The target is the phage XkdN-like tail assembly chaperone protein (TAC) from Desulfuromonas thiophila.

Target sequence: MKLQKMTQAWFDLPGDPDGAAFEIKHLRAGEIAKITEATSKRRFEFRKGESGELEPIPIFETDGAGERERVIAEAVAGWKNILDADGAPLECTAENRLRLCRELSEADFAALVLFVQDCRRKLAAEIKKQDEAREKN

Starting antibody Fv, numbered sequentially along each chain: VH: EVQLVQSGAEVKKPGSSVKVSCKASGYTFTYNYINWVRQAPGQGLEWMGEILPLYGWAFYAQKFQGRVTITADKSTSTAYMELSSLRSEDTAVYYCARDNFKSWFLRAFDYWGQGTTVTVSS VL: DIQMTQSPSSLSASVGDRVTITCRISENIGNGLAWYQQKPGKAPKLLIYAADNLEDGVPSRFSGSGSGTDFTLTISSLQPEDFATYYCQHIFFESYTFGQGTKLEIK

The two are predicted to dock like this:
């Protein structure tokens, strides 16, 4: 059993005029799955089937904004150049990670969610590359 | 209505390149991933890569790394996949597909293009 | 590397039969799995997302189950129009892998 050497990295937010950057932590699929389950429910809708009788259709009902907030709060380990409305630095605390999600415009929050996902893709690729290099040696 | 309309069929010679387009309509192109999937005759589906138009960052399956380039043009809502150094094994139907990314676990390829047949023969 | 194994690779069944197709994945993916139907000459069609959620417009005879590493697509009463190839797909990791497919033929 070997410990992974890289589990988080810094990423610059593209095109941000303040030069914002985030330290993104590698979350495994199971960790994200737990967040999704905690922010969602299952229910059934009944719809007419082939025989004309009502049949249950499962619907996975999720609090999409709540899931996104919690994933960002878990995945973000630090940041630089995130400013409050008065232009003062905002500290990367657990409370302020949620505050950021809630106080961004809808478009900026959507962009941040997608940035975190793309950072996760980049981080996963780098971890795999390092593991392959270590195995050669 | 969400639509993905792909460019027409192509016949190519070995060693050349092909560039397939995927024009999106009916949704916010910038904020949704486009994926490329191919299917050789009689074979299964093979994921090639993806792009988020917002950042223009493409991610590729390892098999295609170095030969595939995926791009997006936000002004025309069009994604492109270019495959270089074509071989007869690259003969396939190439699909684009949308991943809406509303939730990390409620993801799937919910809309597909009609497919583009690429034939590589001498 | 995530490995996906779909079984069986092909099967024949009669109209009215209950059909079960399985997908096994080498790592725990929670419920992040989708099922697709593909008819000859057509693009794939989404059937099931998040393991057990039926896509709108899909007949209720289709159902999905499972979580973690083992997933099942079930057709409760096979119809003639269900002749197709079925694929599972995971959606979480750096590579979105499809199962190799299950070709379903009507006897």
């Amino acid at each position: 059993m070997k410990l992974q050497k890289m589990t988080q990295a810094w990423f610059d937010l593209p095109g941000d005029p303040d030069g914002a950057a985030f330290e993104i932590k590698h979350l495994r699929a199971g960790e994200i799955a737990k967040i999704t389950e905690a922010t969602s429910k299952r229910r059934f809708e009944f719809r007419k089937g082939e025989s004309g009788e009502l049949e249950p259709i499962p619907i996975f009902e999720t609090d999409g904004a709540g899931e996104r907030e919690r994933v960002i709060a878990e995945a973000v380990a630090g940041w630089k150049n995130i400013l409050d409305a008065d232009g003062a630095p905002l500290e990367c605390t657990a409370e302020n990670r949620l505050r950021l999600c809630r106080e961004l415009s809808e478009a900026d929050f959507a962009a941040l969610v997608l940035f975190v996902q793309d950072c996760r893709r980049k981080l996963a690729a780098e971890i795999k590359k390092q593991d392959e290099a270590r195995e050669k040696n | 209505e969400v639509q993905l309309v792909q460019s027409g069929a192509e016949v190519k010679k070995p060693g050349s390149s092909v560039k397939v387009s995927c024009k999106a309509s009916g949704y916010t192109f910038t904020y949704n991933y486009i994926n490329w999937v191919r299917q050789a005759p009689g074979q299964g589906l093979e994921w090639m890569g993806e792009i988020l138009p917002l950042y223009g960052w493409a991610f590729y399956a390892q098999k295609f790394q170095g030969r595939v380039t995926i791009t997006a043009d936000k002004s025309t809502s069009t994604a492109y996949m270019e495959l270089s150094s074509l071989r007869s094994e690259d003969t396939a139907v190439y699909y684009c597909a949308r991943d809406n990314f509303k939730s990390w676990f409620l993801r799937a390829f919910d809309y597909w293009g009609q497919g583009t047949t690429v034939t590589v023969s001498s | 590397d995530i490995q996906m194994t779909q079984s069986p690779s092909s099967l024949s069944a009669s109209v009215g039969d209950r059909v079960t197709i399985t997908c096994r994945i080498s790592e725990n993916i929670g419920n992040g799995l989708a099922w697709y139907q593909q008819k000859p000459g057509k693009a794939p069609k989404l059937l099931i997302y998040a393991a057990d959620n039926l896509e709108d417009g899909v007949p209720s005879r289709f159902s999905g189950s499972g979580s973690g590493t083992d997933f099942t697509l079930t057709i409760s009463s096979l119809q003639p129009e269900d002749f197709a190839t079925y694929y599972c797909q995971h959606i979480f990791f750096e590579s979105y892998t499809f199962g190799q497919g299950t070709k379903l033929e009507i006897k």

All structures and outcomes here are computed predictions, not experimental measurements.

Quick sanity check on heavy S103Y + light F92I: gain, loss, or wash?

Result: A large predicted loss, so the starting antibody remains the working design. Heavy S103 hydrogen-bonds to target E67, whereas the bulkier tyrosine lies against target T62. Light I92 gives up the phenylalanine's contact with target A29 and only grazes target I32.

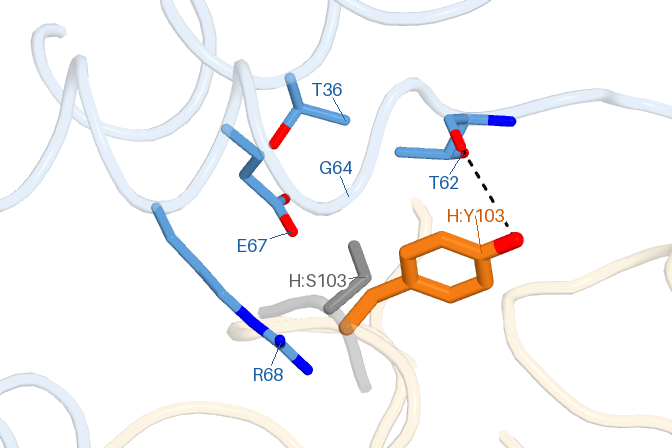
Heavy S103Y near target T62 and E67, with the old side chain gray, the new one orange and target residues blue. The close-ups each come from a single predicted structure, whose polar contacts are dashed; only those that persist from model to model count as bonds in the text.

If the heavy F59Y + heavy F101E variant were made, would it lose grip on the target?

Result: Yes, its predicted grip loosens greatly, and no reliable pose emerges. Heavy F59 originally rests against target D118, R121 and K122, and heavy F101 against target V113, L114 and Q117. A charge beside that largely nonpolar second patch is plausibly costly.

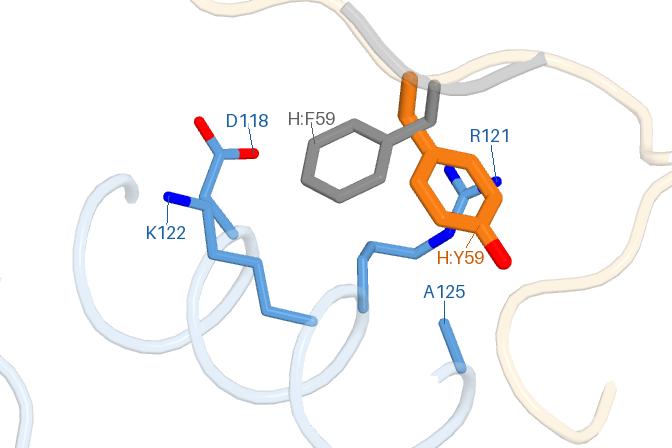
Heavy F59Y laid onto the earlier pose, near target D118, R121 and K122.

Is heavy F101M + heavy F105L + light F93L deleterious to binding?

Result: Yes, it is predicted to be strongly deleterious. Heavy L105 reaches more target residues than the phenylalanine does, and light 93 switches from target A29 to R121. Heavy M101, however, only brushes target L114, so losing that ring's packing may outweigh the additions.

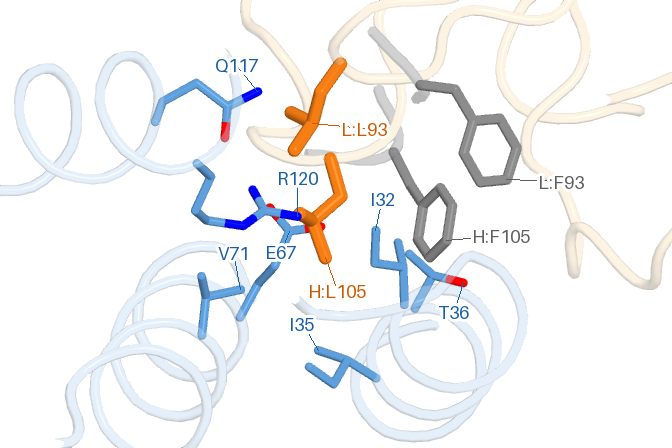
Heavy F105L + light F93L near target I32, T36 and R120, with the old binder laid onto the new pose.

Does the antibody bind better with heavy W104F + light G30I?

Result: Yes, predicted binding is better, and this becomes the working design. The smaller heavy F104 loses a hydrogen bond to target Q117 but still nestles against target R68, V71, V113 and Q117. Light I30 adds nonpolar contact with target I32 and T36, where glycine has no side chain to offer. Either substitution could supply the gain.

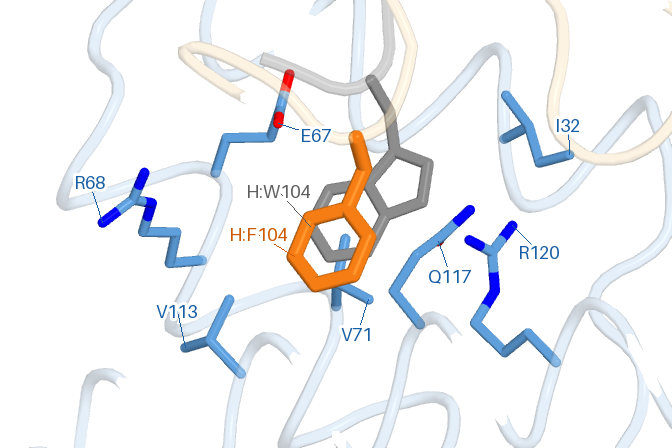
Heavy W104F among target R68, V71, V113 and Q117.

Quick sanity check on heavy Y33N + heavy F104A: gain, loss, or wash?

Result: A large predicted loss, with a shifted pose. Heavy N33 touches target L114 but lacks the tyrosine's hydrogen bond to target D118. Heavy A104 scarcely reaches target Q117, probably leaving the ring's niche unfilled.

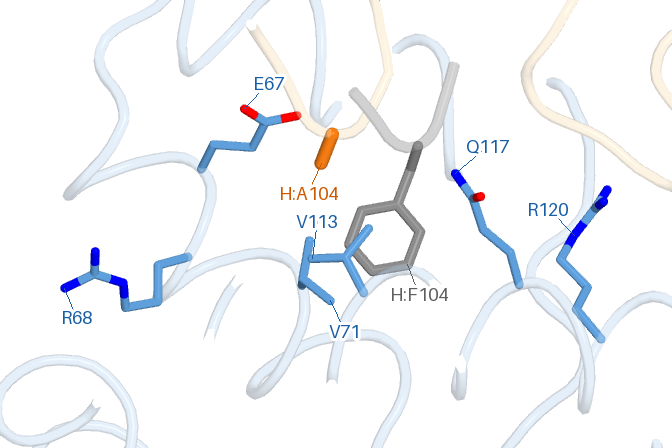
Heavy F104A near target V71, V113 and Q117.

Would a design with heavy F101G + heavy S103Q lose grip on the target?

Result: Yes, its modelled grip is far looser. Heavy Q103 trades the hydrogen bond to target E67 for one to target Q117, while heavy G101 keeps none of the ring's packing against target V113, L114 and Q117. Glycine may also make CDR-H3 too flexible.

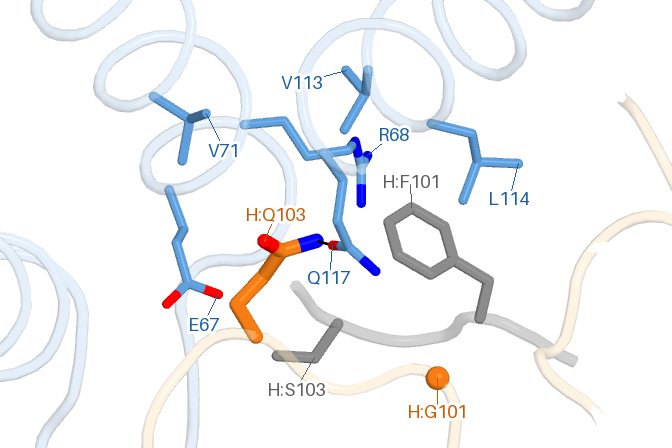
Heavy F101G + heavy S103Q near target E67, L114 and Q117.

Is heavy Y55F + heavy F104L + light I30L deleterious to binding?

Result: No, it is predicted to be about neutral, and the working design stays unchanged. Heavy F55 loses the hydrogen bond to the target A111 backbone but retains the ring contacts. Heavy L104 covers much the same surface as phenylalanine, suggesting that aromaticity is dispensable there. Light 30 moves from target I32 and T36 to A33.

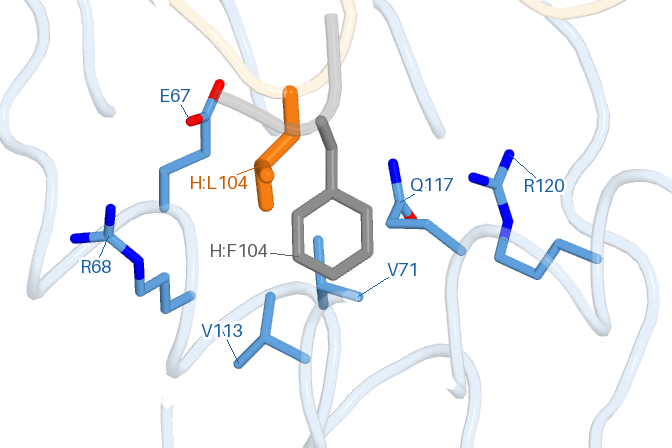
Heavy F104L among target E67, R68, V71 and V113.

Does the antibody bind better with heavy F59I + heavy F101Y?

Result: No, predicted binding is far worse. Heavy I59 still touches target R121 but misses D118 and K122. Heavy Y101 holds no lasting contact, perhaps because its hydroxyl fits poorly beside target V113 and L114.

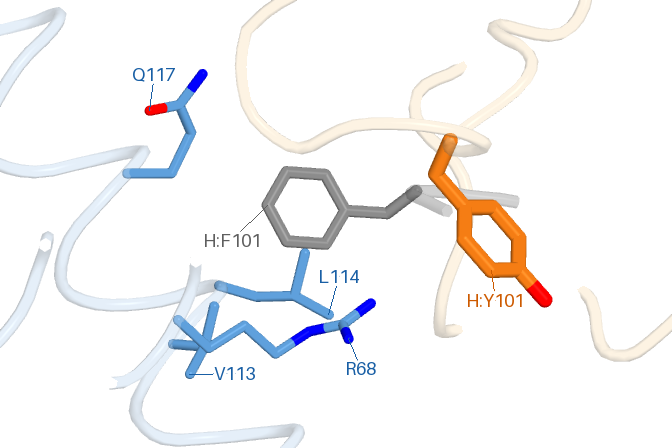
Heavy F101Y near target V113, L114 and Q117.

Quick sanity check on heavy L106P + light D52E: gain, loss, or wash?

Result: A predicted loss. Light 52 exchanges packing against target F60 for a salt bridge with target R42, while heavy P106 loses the leucine's contact with target T62. Proline's constrained backbone may also distort the loop.

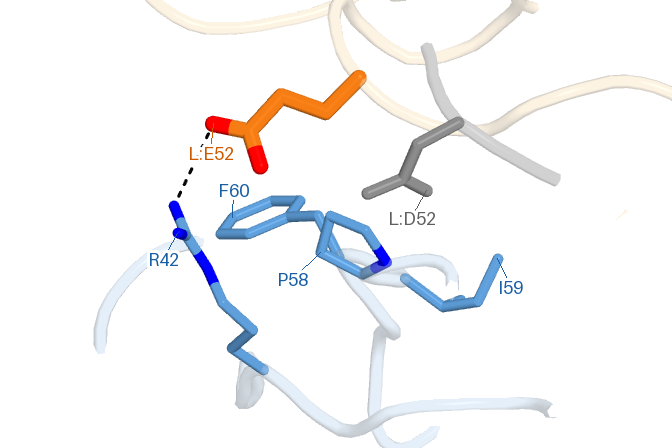
Light D52E near target R42 and F60.

Would a design with heavy E50M + heavy F101Y + light E94S lose grip on the target?

Result: Yes, its grip is expected to loosen sharply, and its pose is too uncertain to assign contacts. Uncharged methionine cannot reproduce the salt bridge from heavy E50 to target R121. The other substitutions may disturb the packing of heavy 101 around target L114 and of light 94 against target A124.

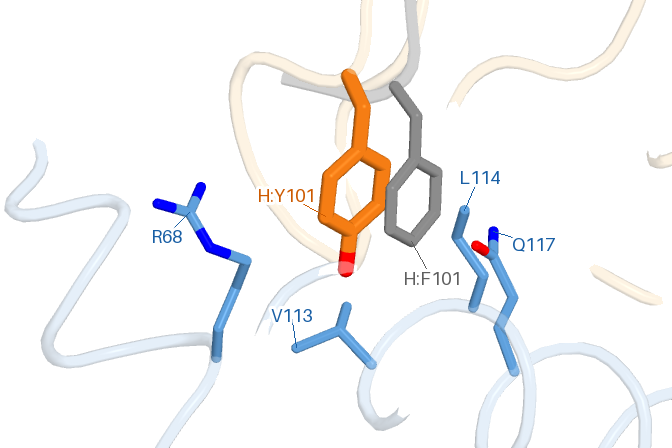
Heavy F101Y with target R68, V113, L114 and Q117.

Is heavy Y55F + heavy F105R + light D52S deleterious to binding?

Result: No; it is predicted to be advantageous and becomes the working design. Where heavy F105 lies against target I32, E67 and V71, arginine forms a salt bridge with target E67 and hydrogen bonds to target T36, T39 and S40. Its long, charged side chain seems well suited to this polar patch, though the other substitutions may contribute. Heavy F55 drops the bond to target A111 and adds contact with target L13, while light S52 hydrogen-bonds to the target F60 backbone.

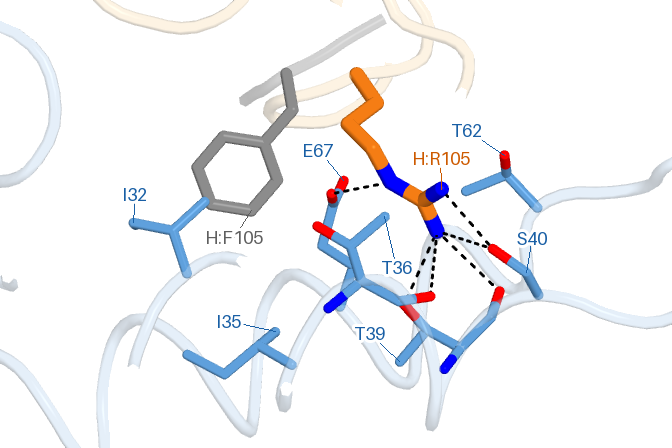
Heavy F105R among target T36, T39, S40 and E67.

Does the antibody bind better with heavy Y33G + light N53T?

Result: No, computed binding is far worse. Heavy G33 forfeits the tyrosine's packing against target L114 and D118, along with its hydrogen bond to the latter. Light T53 loses only a glancing touch on target F60, so the heavy substitution is the likelier cause.

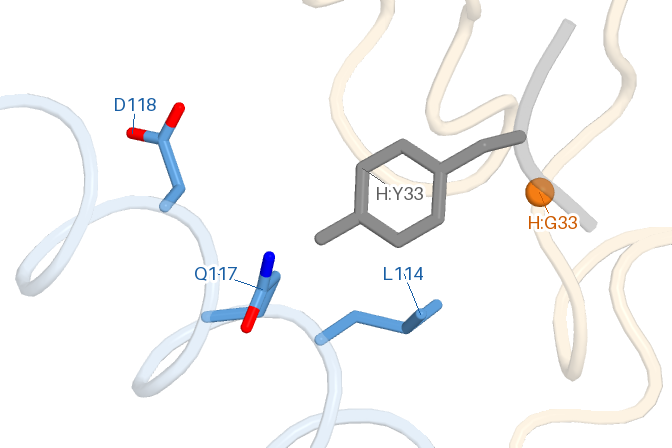
Heavy Y33G near target L114, Q117 and D118.

Quick sanity check on heavy Y33R + heavy F55Y + heavy F101M: gain, loss, or wash?

Result: A large predicted loss. Heavy R33 forms a salt bridge with target D118, and heavy Y55 regains its bond to the target A111 backbone. Yet both lose target L114, and heavy M101 loses target V113 and Q117. The added polar bonds apparently cannot make up for the missing packing.

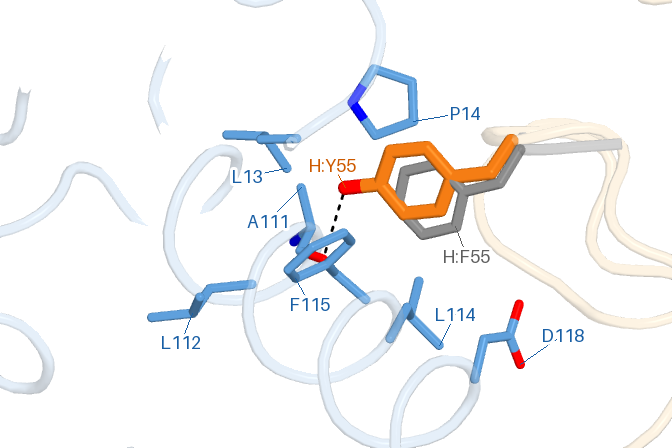
Heavy F55Y near target L13, P14, A111 and F115.

Would a design with heavy F59L + heavy F104I + light I30H lose grip on the target?

Result: Yes, its predicted grip is much weaker, and the pose moves. Heavy L59 retains only target R121, and heavy I104 no longer reaches target V113 or Q117. Light H30 leaves target T36 for A33 and a hydrogen bond to target E37.

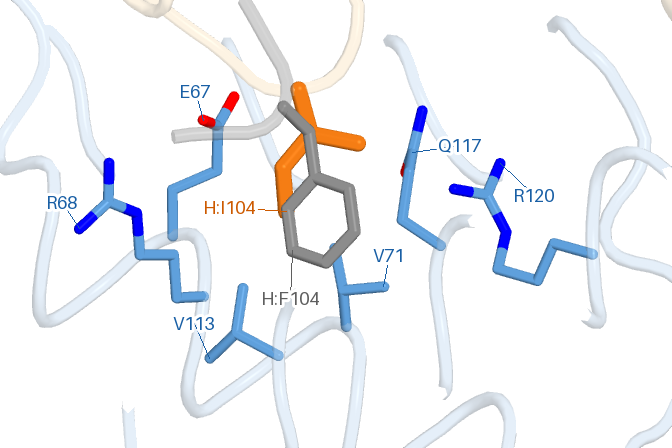
Heavy F104I near target R68, V71, V113 and Q117.

Is heavy Y33G + heavy F104I deleterious to binding?

Result: Yes, severely so in the prediction. Heavy G33 again loses target L114 and D118, and heavy I104 keeps target R68 and V71 but misses V113 and Q117. Isoleucine branches nearer the backbone than leucine, which may explain why they fit this niche differently.

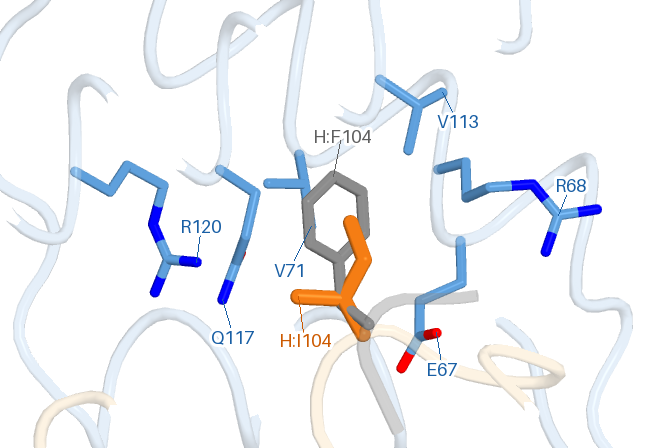
Heavy F104I with target E67, R68, V71 and V113.

The best design overall, predicted to bind better than the starting antibody, carries heavy Y55F + heavy W104F + heavy F105R + light G30I + light D52S.

Final sequence: VH: EVQLVQSGAEVKKPGSSVKVSCKASGYTFTYNYINWVRQAPGQGLEWMGEILPLFGWAFYAQKFQGRVTITADKSTSTAYMELSSLRSEDTAVYYCARDNFKSFRLRAFDYWGQGTTVTVSS VL: DIQMTQSPSSLSASVGDRVTITCRISENIINGLAWYQQKPGKAPKLLIYAASNLEDGVPSRFSGSGSGTDFTLTISSLQPEDFATYYCQHIFFESYTFGQGTKLEIK

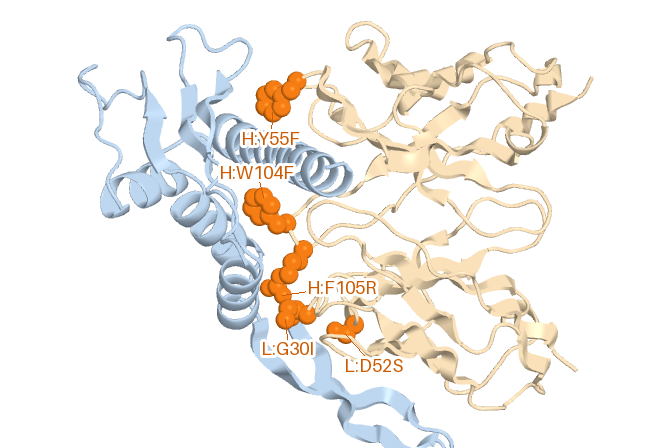
The final complex, with the target pale blue, the binder pale orange and side chains that differ from the start as orange spheres.

Because the substitutions come in groups, preferences at single positions are inferences. The predictions favor aromatic packing along the target helix around L114 and D118, with tyrosine at heavy 33 and phenylalanine at heavy 59 and 101. Heavy Y31, F55 and W57 extend that surface, and heavy E50 pairs with target R121. Heavy 104 suits a large hydrophobic side chain that spans target V71 and V113, such as phenylalanine or leucine.

Around target E67, the predictions favor polar partners: a small serine at heavy 103 and arginine at heavy 105. Light I30 against target T36 and light S52 at the target F60 backbone accompany the gains. The predictions argue against replacing the rings at heavy 33, 59 or 101, even with similar residues, and against a bulkier heavy 103, alanine or isoleucine at heavy 104, and proline at heavy 106.